# Fitting a helical minibinder to Marinospirillum cytochrome C

A phenylalanine juts from a helix of Marinospirillum cytochrome C, its aromatic ring set among charged side chains. This patch is the target of an 82-residue minibinder. Every structure here is a computer model, and every effect on binding is predicted from those models rather than measured.

Target sequence: MQNKKWLPLGAALILTLGLSLPMHAGSLSEDVDLRIETFDEIDRLFKALRFKVVNMRSEDHKGAMEYSDQLIRHAYRLPGLFEEPSPREQFPQSRARPQIWDRKDRYDFLLNQFTDNLEEIHELLEQERLTDAGRLIDRTAQSCRQCHNTFRYR

Starting binder: RRRRREVRQLRRNYEAFLRQNERRRAARARRRRRRRADFDDDDDDEDDEMDEDLQAEVMRQHLRKAMEAENEGDDDDDDDDA

Modelled complex:
């Protein structure tokens, strides 16, 4: 008479399932949500910066410097948030078109131009060249609209 | 400690901006009433009004900071007749 209850294989299978659950699928959806939040903050910061530089001029120079710095930091998060293809077709909360990844060189060029413009705006503000900064802000806004028309759903 | 002039100027600018926004909104409302079509121009007006609200908040925060800086100077015993 033998008692063969040593280590049921079913228990090992259950433990393996519980320990190996994938966490990465939720990670990509969270990155898409972070991308959306980052763009919303960039939009608000850019609009506020433009108002501070163009309309308030020297009255809030310190605030313009602070917003410009925050804007730059947020904008540098964008490249890492568009590495994996994640258009609206897979993530309905997103407004991203597939063309971002189909034309990645064009997208990256426009994004680099945007961040380069933000750095130059900040430098002009440091030099207290408000008129020149305002002109570059307006040119940058025009470039943003052109990028949105190509790569973002309405 | 000559910030009283700056605070008064910021307040005047803020109040003038609010009055300008009221005029803009009234003008947009009049245009909507004249246009008979069910047109999506209301979305453009909504975006403009959101921008105006952001801009007013920016000015309000700047005015608040300037008022706070003025009051902190007063707390440092700025009296002339102690």
């Amino acid at each position: 008479m033998q008692n063969k209850k040593w280590l049921p294989l079913g228990a090992a299978l259950i433990l393996t399932l519980g320990l190996s659950l994938p966490m990465h699928a939720g990670s990509l959806s969270e990155d898409v949500d972070l991308r959306i939040e980052t763009f919303d903050e960039i939009d608000r910061l850019f609009k506020a910066l433009r108002f501070k530089v163009v309309n308030m001029r020297s009255e809030d120079h310190k605030g313009a410097m602070e917003y410009s710095d925050q804007l730059i930091r947020h904008a540098y998060r964008l490249p890492g948030l568009f590495e994996e293809p994640s258009p609206r077709e897979q993530f309905p909360q997103s407004r991203a078109r597939p063309q971002i990844w189909d034309r990645k060189d064009r997208y990256d060029f426009l994004l680099n131009q945007f961040t380069d413009n933000l750095e130059e705006i900040h430098e002009l503000l440091e030099q207290e060249r408000l008129t020149d900064a305002g002109r570059l802000i307006d040119r940058t806004a025009q470039s943003c609209r052109q990028c949105h028309n190509t790569f973002r759903y309405r | 400690r000559r910030r009283r002039r700056e605070v008064r100027q910021l307040r005047r600018n803020y109040e003038a901006f609010l009055r300008q926004n009221e005029r803009r909104r009234a003008a947009r409302a009049r245009r909507r009433r004249r246009r008979r079509a069910d047109f999506d121009d209301d979305d453009d007006d909504e975006d403009d009004e959101m921008d105006e609200d952001l801009q007013a908040e920016v000015m309000r925060q700047h005015l608040r900071k300037a008022m706070e800086a003025e009051n902190e100077g007063d707390d440092d015993d700025d009296d002339d007749d102690a």

Initially, the binder's second helix supplies most contacts, with Gln55, Val58 and Met59 gathered around the target's Phe51. Each candidate makes several swaps in the baseline, the best binder so far.

## The helical face and the Asp60 loop

Is the candidate with F17K and H62E predicted to bind less or more avidly than the starting design?

Result: Far more avidly, and it becomes the baseline. The binder's His62 lay against the target's Met56 and Asp60. Glu62 forms a salt bridge with target Lys52 and a hydrogen bond with Ser58, plausibly outweighing repulsion from Asp60, which now pairs with binder Lys65. In the first helix, Lys17 gives up the phenylalanine's contact with target Phe51. Neither swap is tested alone.

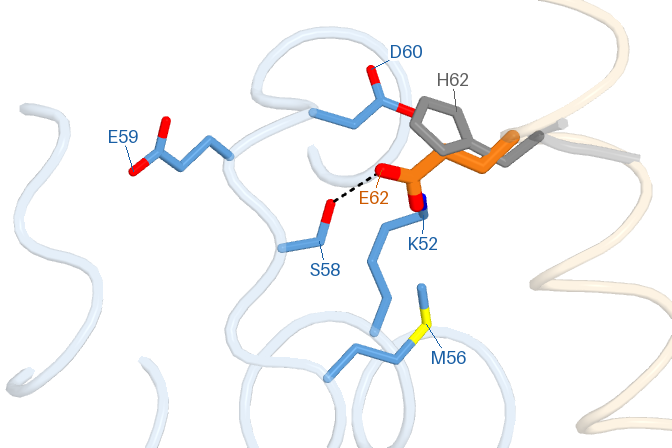
H62E near target Lys52, Ser58 and Asp60, with the old side chain gray, the new one orange and target residues blue. Throughout, dashed lines are the polar contacts of just the one model drawn; the text follows the consensus of the predictions, so the two can differ.

Are D51N, L54S, E62D and K65R likely to strengthen binding?

Result: No, they probably weaken it. The binder's neutral Asn51 loses the salt bridge to target Lys47, and Ser54 trades some hydrophobic contact for hydrogen bonds to the target backbone. The shorter Asp62 still reaches target Lys52 but misses Ser58, while binder Arg65 sits near the like-charged Lys52.

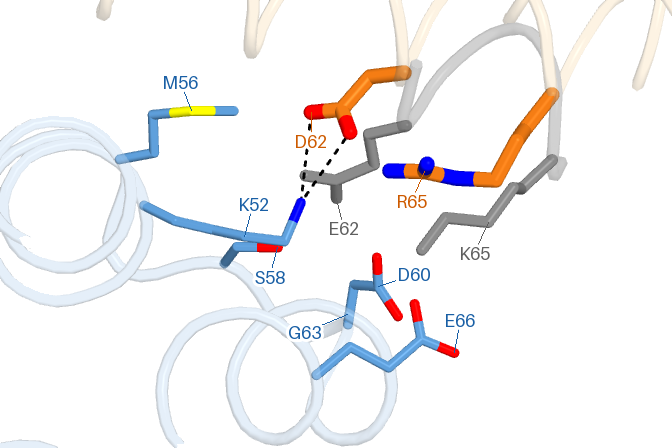
E62D and K65R beside target Lys52, Ser58 and Asp60.

Do Q55S and Q61E compromise predicted binding?

Result: Yes, severely. The binder adopts a different pose. Its small Ser55 meets target Lys47 instead of Phe51, and its Glu61 only grazes Arg44, where glutamine had hydrogen-bonded to target Tyr67.

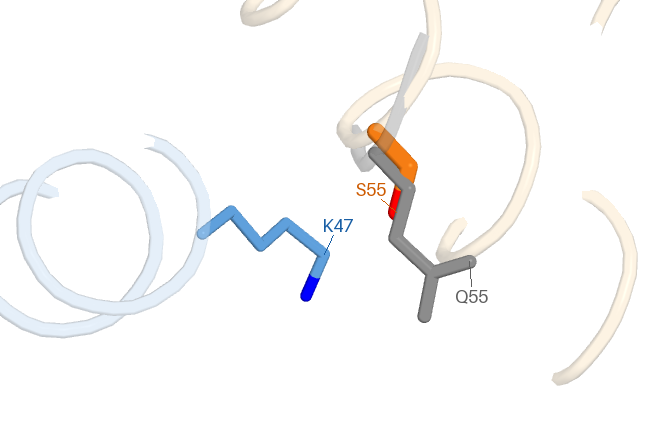
Q55S near target Lys47, with the old binder laid onto the new pose.

With D43E, M50R, L54I and D76E, is binding expected to be less or more avid?

Result: More avid, and all four swaps carry forward. Binder positions 43 and 50 previously had no stable partner. Now Glu43 pairs with target Arg154, and Arg50 pairs with target Asp43 and hydrogen-bonds to the Asp40 backbone, despite nearby Lys47. These additions may explain the gain, since binder Ile54 keeps leucine's neighbors and Glu76, in a loop, makes no lasting contact.

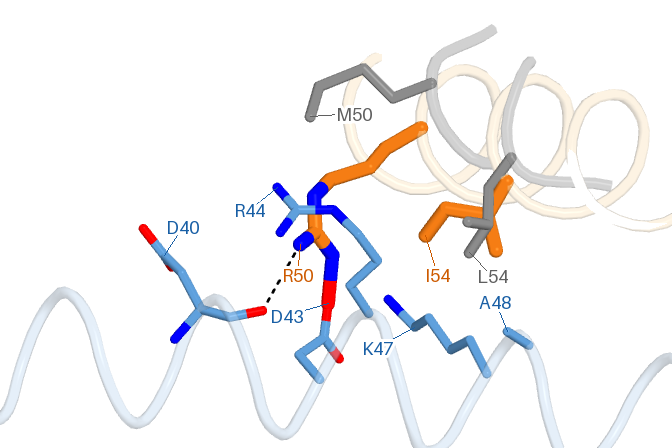
L54I and M50R with target Asp40, Asp43, Arg44, Lys47 and Ala48.

## Around Phe51 and Lys47

Should I54M, M59Y and K65R strengthen binding in the model?

Result: No, they probably weaken it greatly. The binder's flexible Met54 loses isoleucine's contact with target Arg44, and its Arg50 lets go of the Asp40 backbone, suggesting a looser fit there. Binder Tyr59 still touches target Phe51 and Met56, and Arg65 still pairs with Asp60.

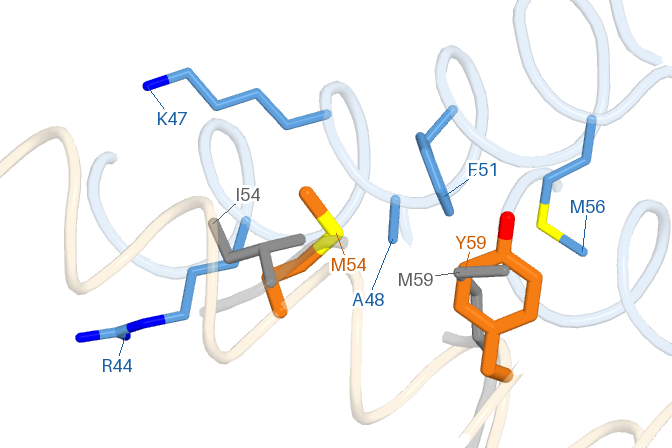
I54M and M59Y against target Arg44, Lys47, Phe51 and Met56.

Are R50H, Q55R and M59V expected to compromise binding?

Result: Yes, heavily. The binder's His50, shorter and mostly uncharged, offers target Asp43 only a hydrogen bond and misses the Asp40 backbone. Binder Glu43 also loses its bridge to Arg154. Both Arg55 and Val59 still touch target Phe51, so the visible losses are polar.

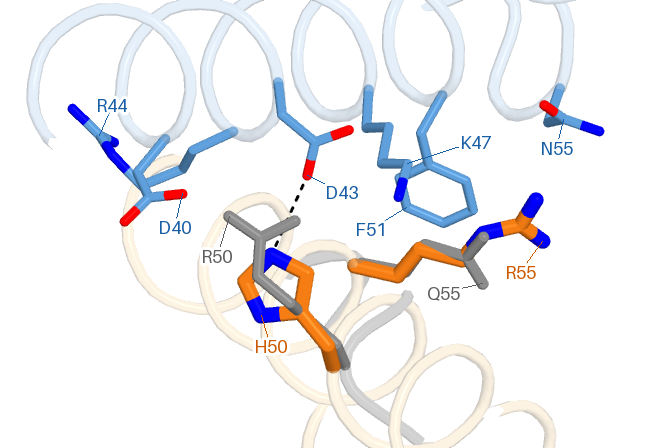
R50H and Q55R near target Asp40, Asp43 and Phe51.

Does the model have D51G, Q55R and E62G binding less or more avidly than the baseline?

Result: Far less avidly. Lacking side chains, the binder's glycines abandon target Lys47, Lys52 and Ser58, and may also destabilize their helix. Binder Arg55 stays on Phe51, but Val58 parts from target Tyr67.

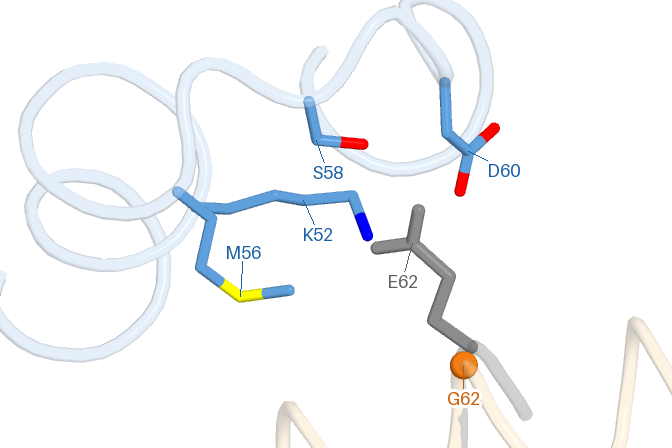
E62G opposite target Lys52, Ser58 and Asp60.

Are E43Q, D51A and K65L likely to improve binding?

Result: No, they are probably neutral, and the baseline stands. The binder gives up its salt bridges from these positions to target Arg154, Lys47 and Asp60, though Ala51 still rests against Lys47. Such pairs may be worth little here, perhaps because water competes for exposed charges.

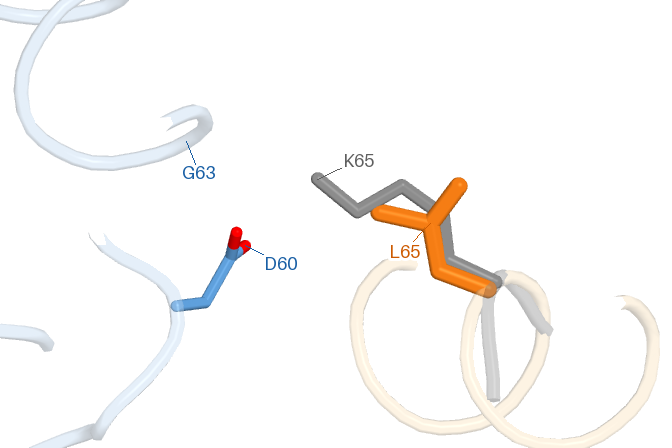
K65L beside target Asp60 and Gly63.

Do Q55N and E62M compromise modelled binding?

Result: Yes, greatly. The model finds no reliable placement for this candidate, so explanations are tentative. The binder's Asn55 has less reach toward target Phe51, and its Met62 has no charge to offer Lys52.

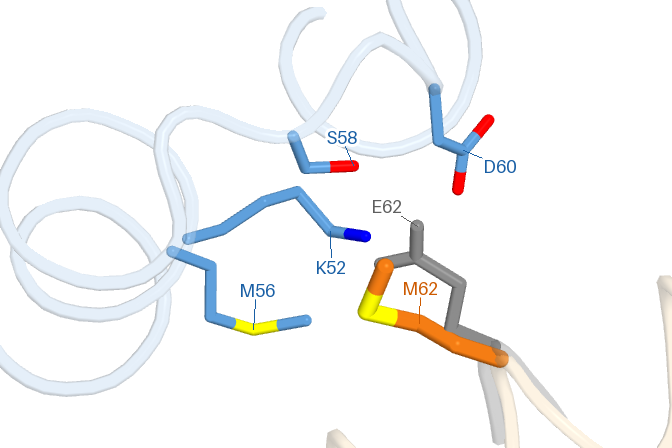
E62M near target Lys52 and Ser58, with the candidate laid onto the earlier pose.

Is the I54V, Q55L and K65E candidate predicted to bind less or more avidly?

Result: Far less avidly, again with an uncertain pose. The binder's smaller Val54 might underfill the space by target Arg44, Lys47 and Ala48, while Glu65 could be repelled by Asp60. The effect of binder Leu55, formerly a glutamine against Phe51, cannot be separated out.

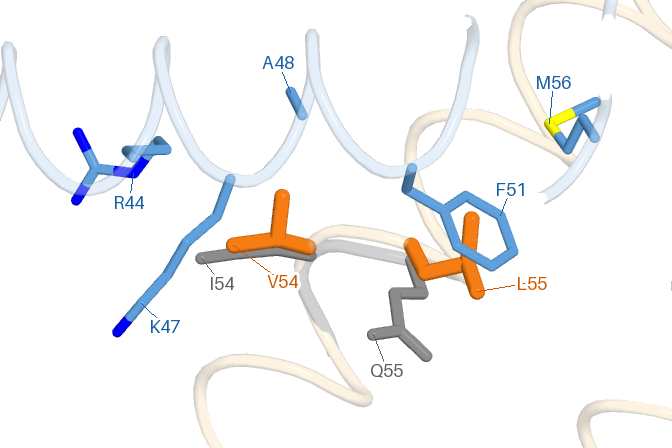
I54V and Q55L near target Arg44, Lys47, Ala48 and Phe51, laid onto the earlier pose.

Are D51T, Q55F and A82D likely to tighten binding?

Result: No, they are probably neutral and are not kept. The binder's Thr51 replaces a salt bridge to target Lys47 with a hydrogen bond. Its Phe55 touches both Lys47 and Phe51, suggesting room for a ring. Binder Glu43 loses its bridge to Arg154, and the terminal Asp82 makes no stable contact.

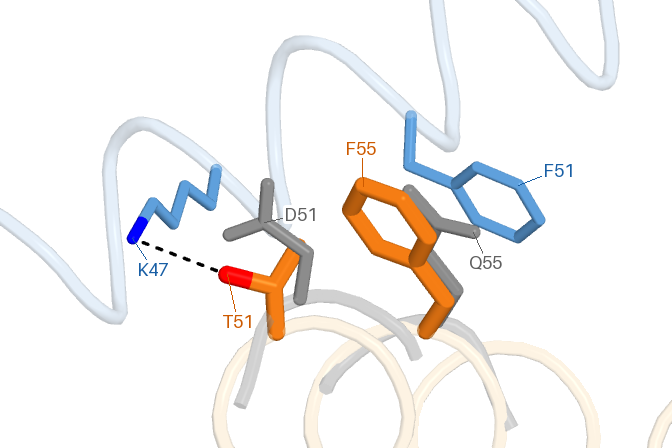
Q55F and D51T against target Lys47 and Phe51.

## Between Arg44 and the Asp60 loop

Would I54Q, Q55M, E62L and K65Q compromise predicted binding?

Result: Yes, badly, and no dependable pose emerges. The binder's Gln54 brings polarity to a hydrophobic contact, while Leu62 cannot pair with target Lys52. Both are plausible costs, although Met55 and Gln65 also alter binder positions that met target Phe51 and Asp60.

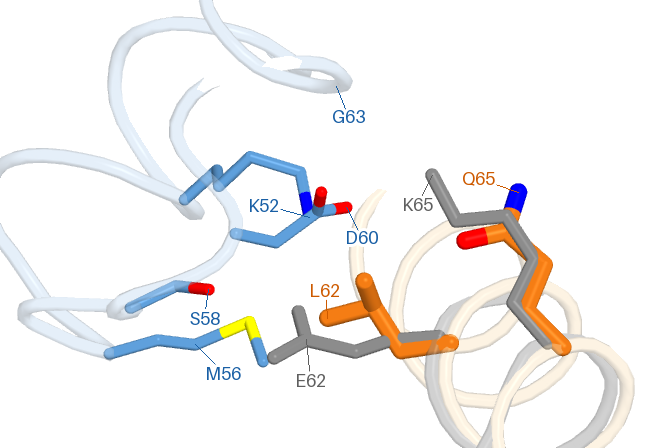
E62L and K65Q near target Lys52, Ser58 and Asp60, laid onto the earlier pose.

Should I54E, V58I and K65N make computed binding less or more avid?

Result: Far less avid, with the placement unresolved. Although target Arg44 and Lys47 are positive, binder Ile54 probably exploits their hydrocarbon stems, which glutamate would suit poorly. Binder Ile58 may crowd valine's niche among target Ala48, Phe51, Lys52 and Tyr67, and Asn65 lacks the charge that paired with Asp60.

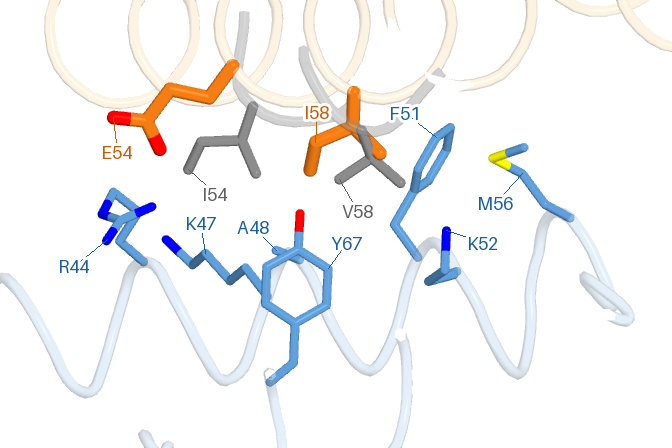
V58I and I54E among target Arg44, Lys47, Ala48, Phe51 and Tyr67.

Are E6H, D51T and Q61E likely to strengthen binding?

Result: Yes, likely, and this candidate becomes the baseline. The binder's Thr51 hydrogen-bonds to target Lys47, while binder Asp47 takes over the salt bridge to that lysine despite nearby target Asp43. Binder positions 6 and 61 have no stable contact before or after. Since D51T also appeared in a neutral candidate, it cannot take sole credit.

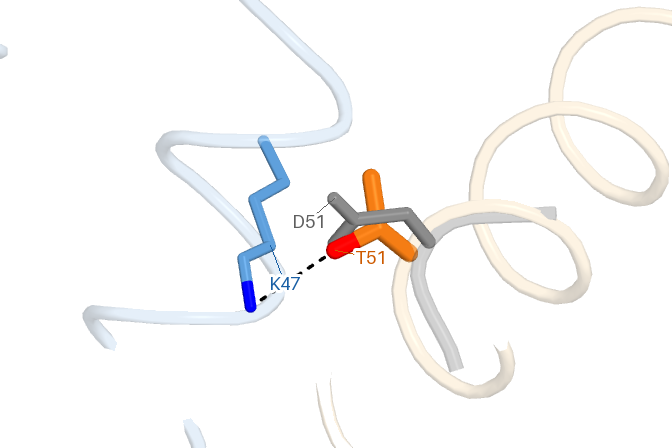
D51T beside target Lys47.

Are D40E, I54T and E62R predicted to compromise binding?

Result: Yes, severely, and the pose shifts. The binder's Arg62 pairs with target Glu59 in place of glutamate's links to Lys52 and Ser58, and Thr54 loses target Arg44. Binder Arg50, Thr51 and Val58 also shed contacts, which a new bridge from Glu43 to target Arg152 apparently cannot offset. Binder position 40 still only brushes Arg154.

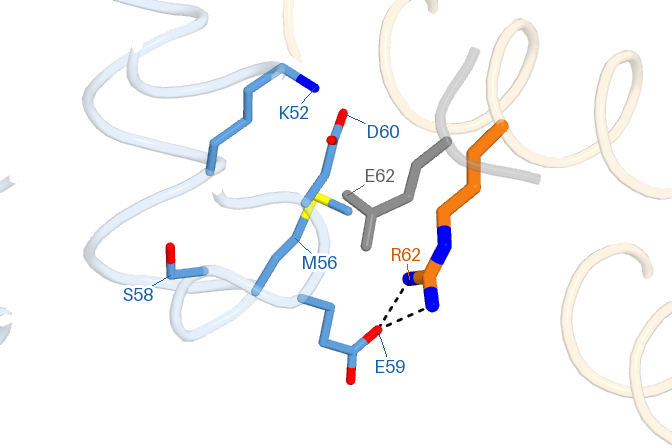
E62R near target Lys52, Ser58, Glu59 and Asp60.

## The hydrophobic center and its margins

With V58L and M59A, is the binder expected to hold the target less or more avidly?

Result: Far less avidly. The binder's Leu58 keeps valine's neighbors and also reaches target Met56, but Ala59 is too short for Phe51 and Met56. Losing methionine's hydrophobic cover is a plausible cause, though leucine may also fit less well.

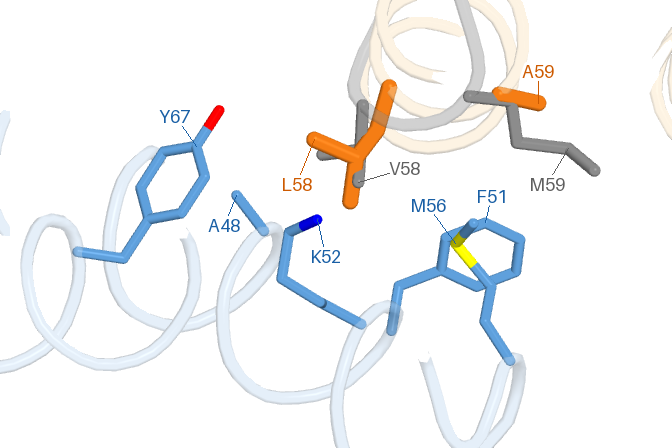
V58L and M59A around target Phe51, Met56 and Tyr67.

Are N21A, D44E, E52D and Q55G likely to reinforce binding?

Result: No, they probably weaken it greatly. The binder's Gly55 scarcely meets target Phe51, its Glu44 drops aspartate's bridge to Arg154, and its Thr51 loses the hydrogen bond to Lys47. Binder Arg50 gains a bridge to target Asp40, apparently too little compensation. Binder positions 21 and 52 remain without stable contacts.

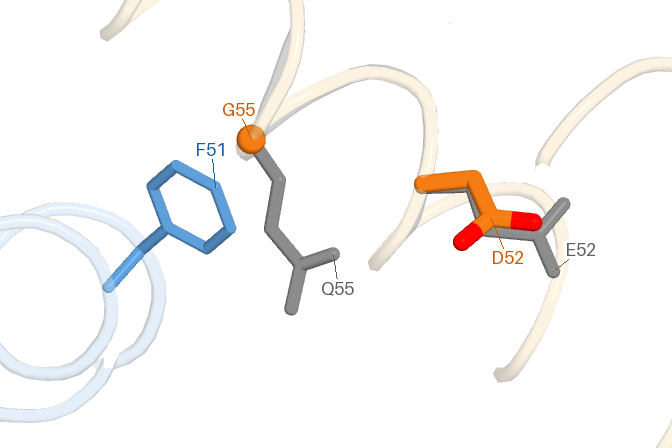
Q55G and E52D with target Phe51.

Do F39E and E46D compromise computed binding?

Result: No, they roughly match the baseline, which stays. Neither binder position holds a lasting target contact before or after, consistent with the small effect.

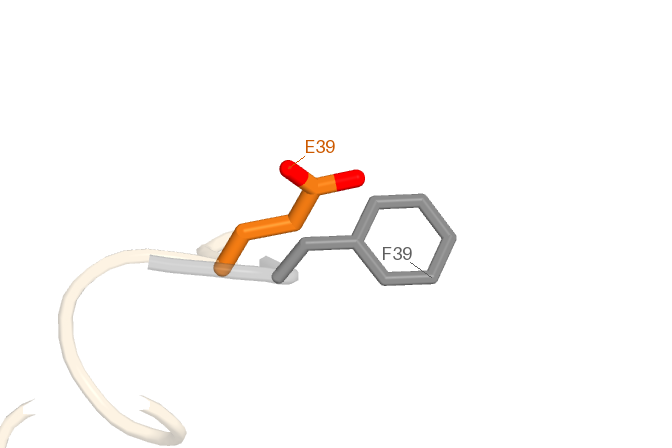
F39E, with no target residue close enough to be drawn.

## What this target wants

The best design carries E6H, F17K, D43E, M50R, D51T, L54I, Q61E, H62E and D76E. It is predicted to bind far better than the start, with a confidently modelled interface.

Final binder: RRRRRHVRQLRRNYEAKLRQNERRRAARARRRRRRRADFDDDEDDEDDERTEDIQAEVMREELRKAMEAENEGDDEDDDDDA

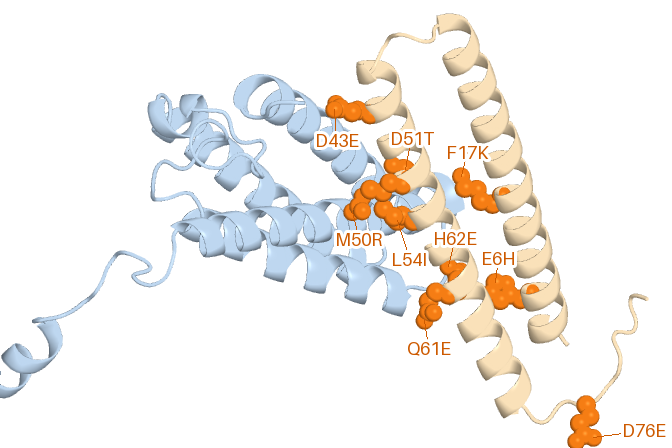
The final complex, with the target pale blue, the binder pale orange and side chains that differ from the start as orange spheres.

Because swaps come in groups, individual preferences remain inferences. The predictions favor a helix with a hydrophobic center: binder Ile54 against target Arg44, Lys47 and Ala48, Val58 beside Phe51 and Tyr67, and Met59 across Phe51 and Met56. Binder position 55 seems to need enough bulk to cover Phe51, with glutamine retained and phenylalanine apparently tolerated.

On the flanks, they favor binder Glu62 reaching target Lys52 and Ser58, and Arg50 engaging target Asp43 and the Asp40 backbone. Binder Thr51 and Asp47 share target Lys47, and Asp44 pairs with Arg154. The bridges from binder positions 43 and 65 look more dispensable.

The predictions argue against polar residues at binder position 54, short side chains at 55 or 59, glycine along the contact face, and shortening, neutralizing or reversing the acidic side chain at 62.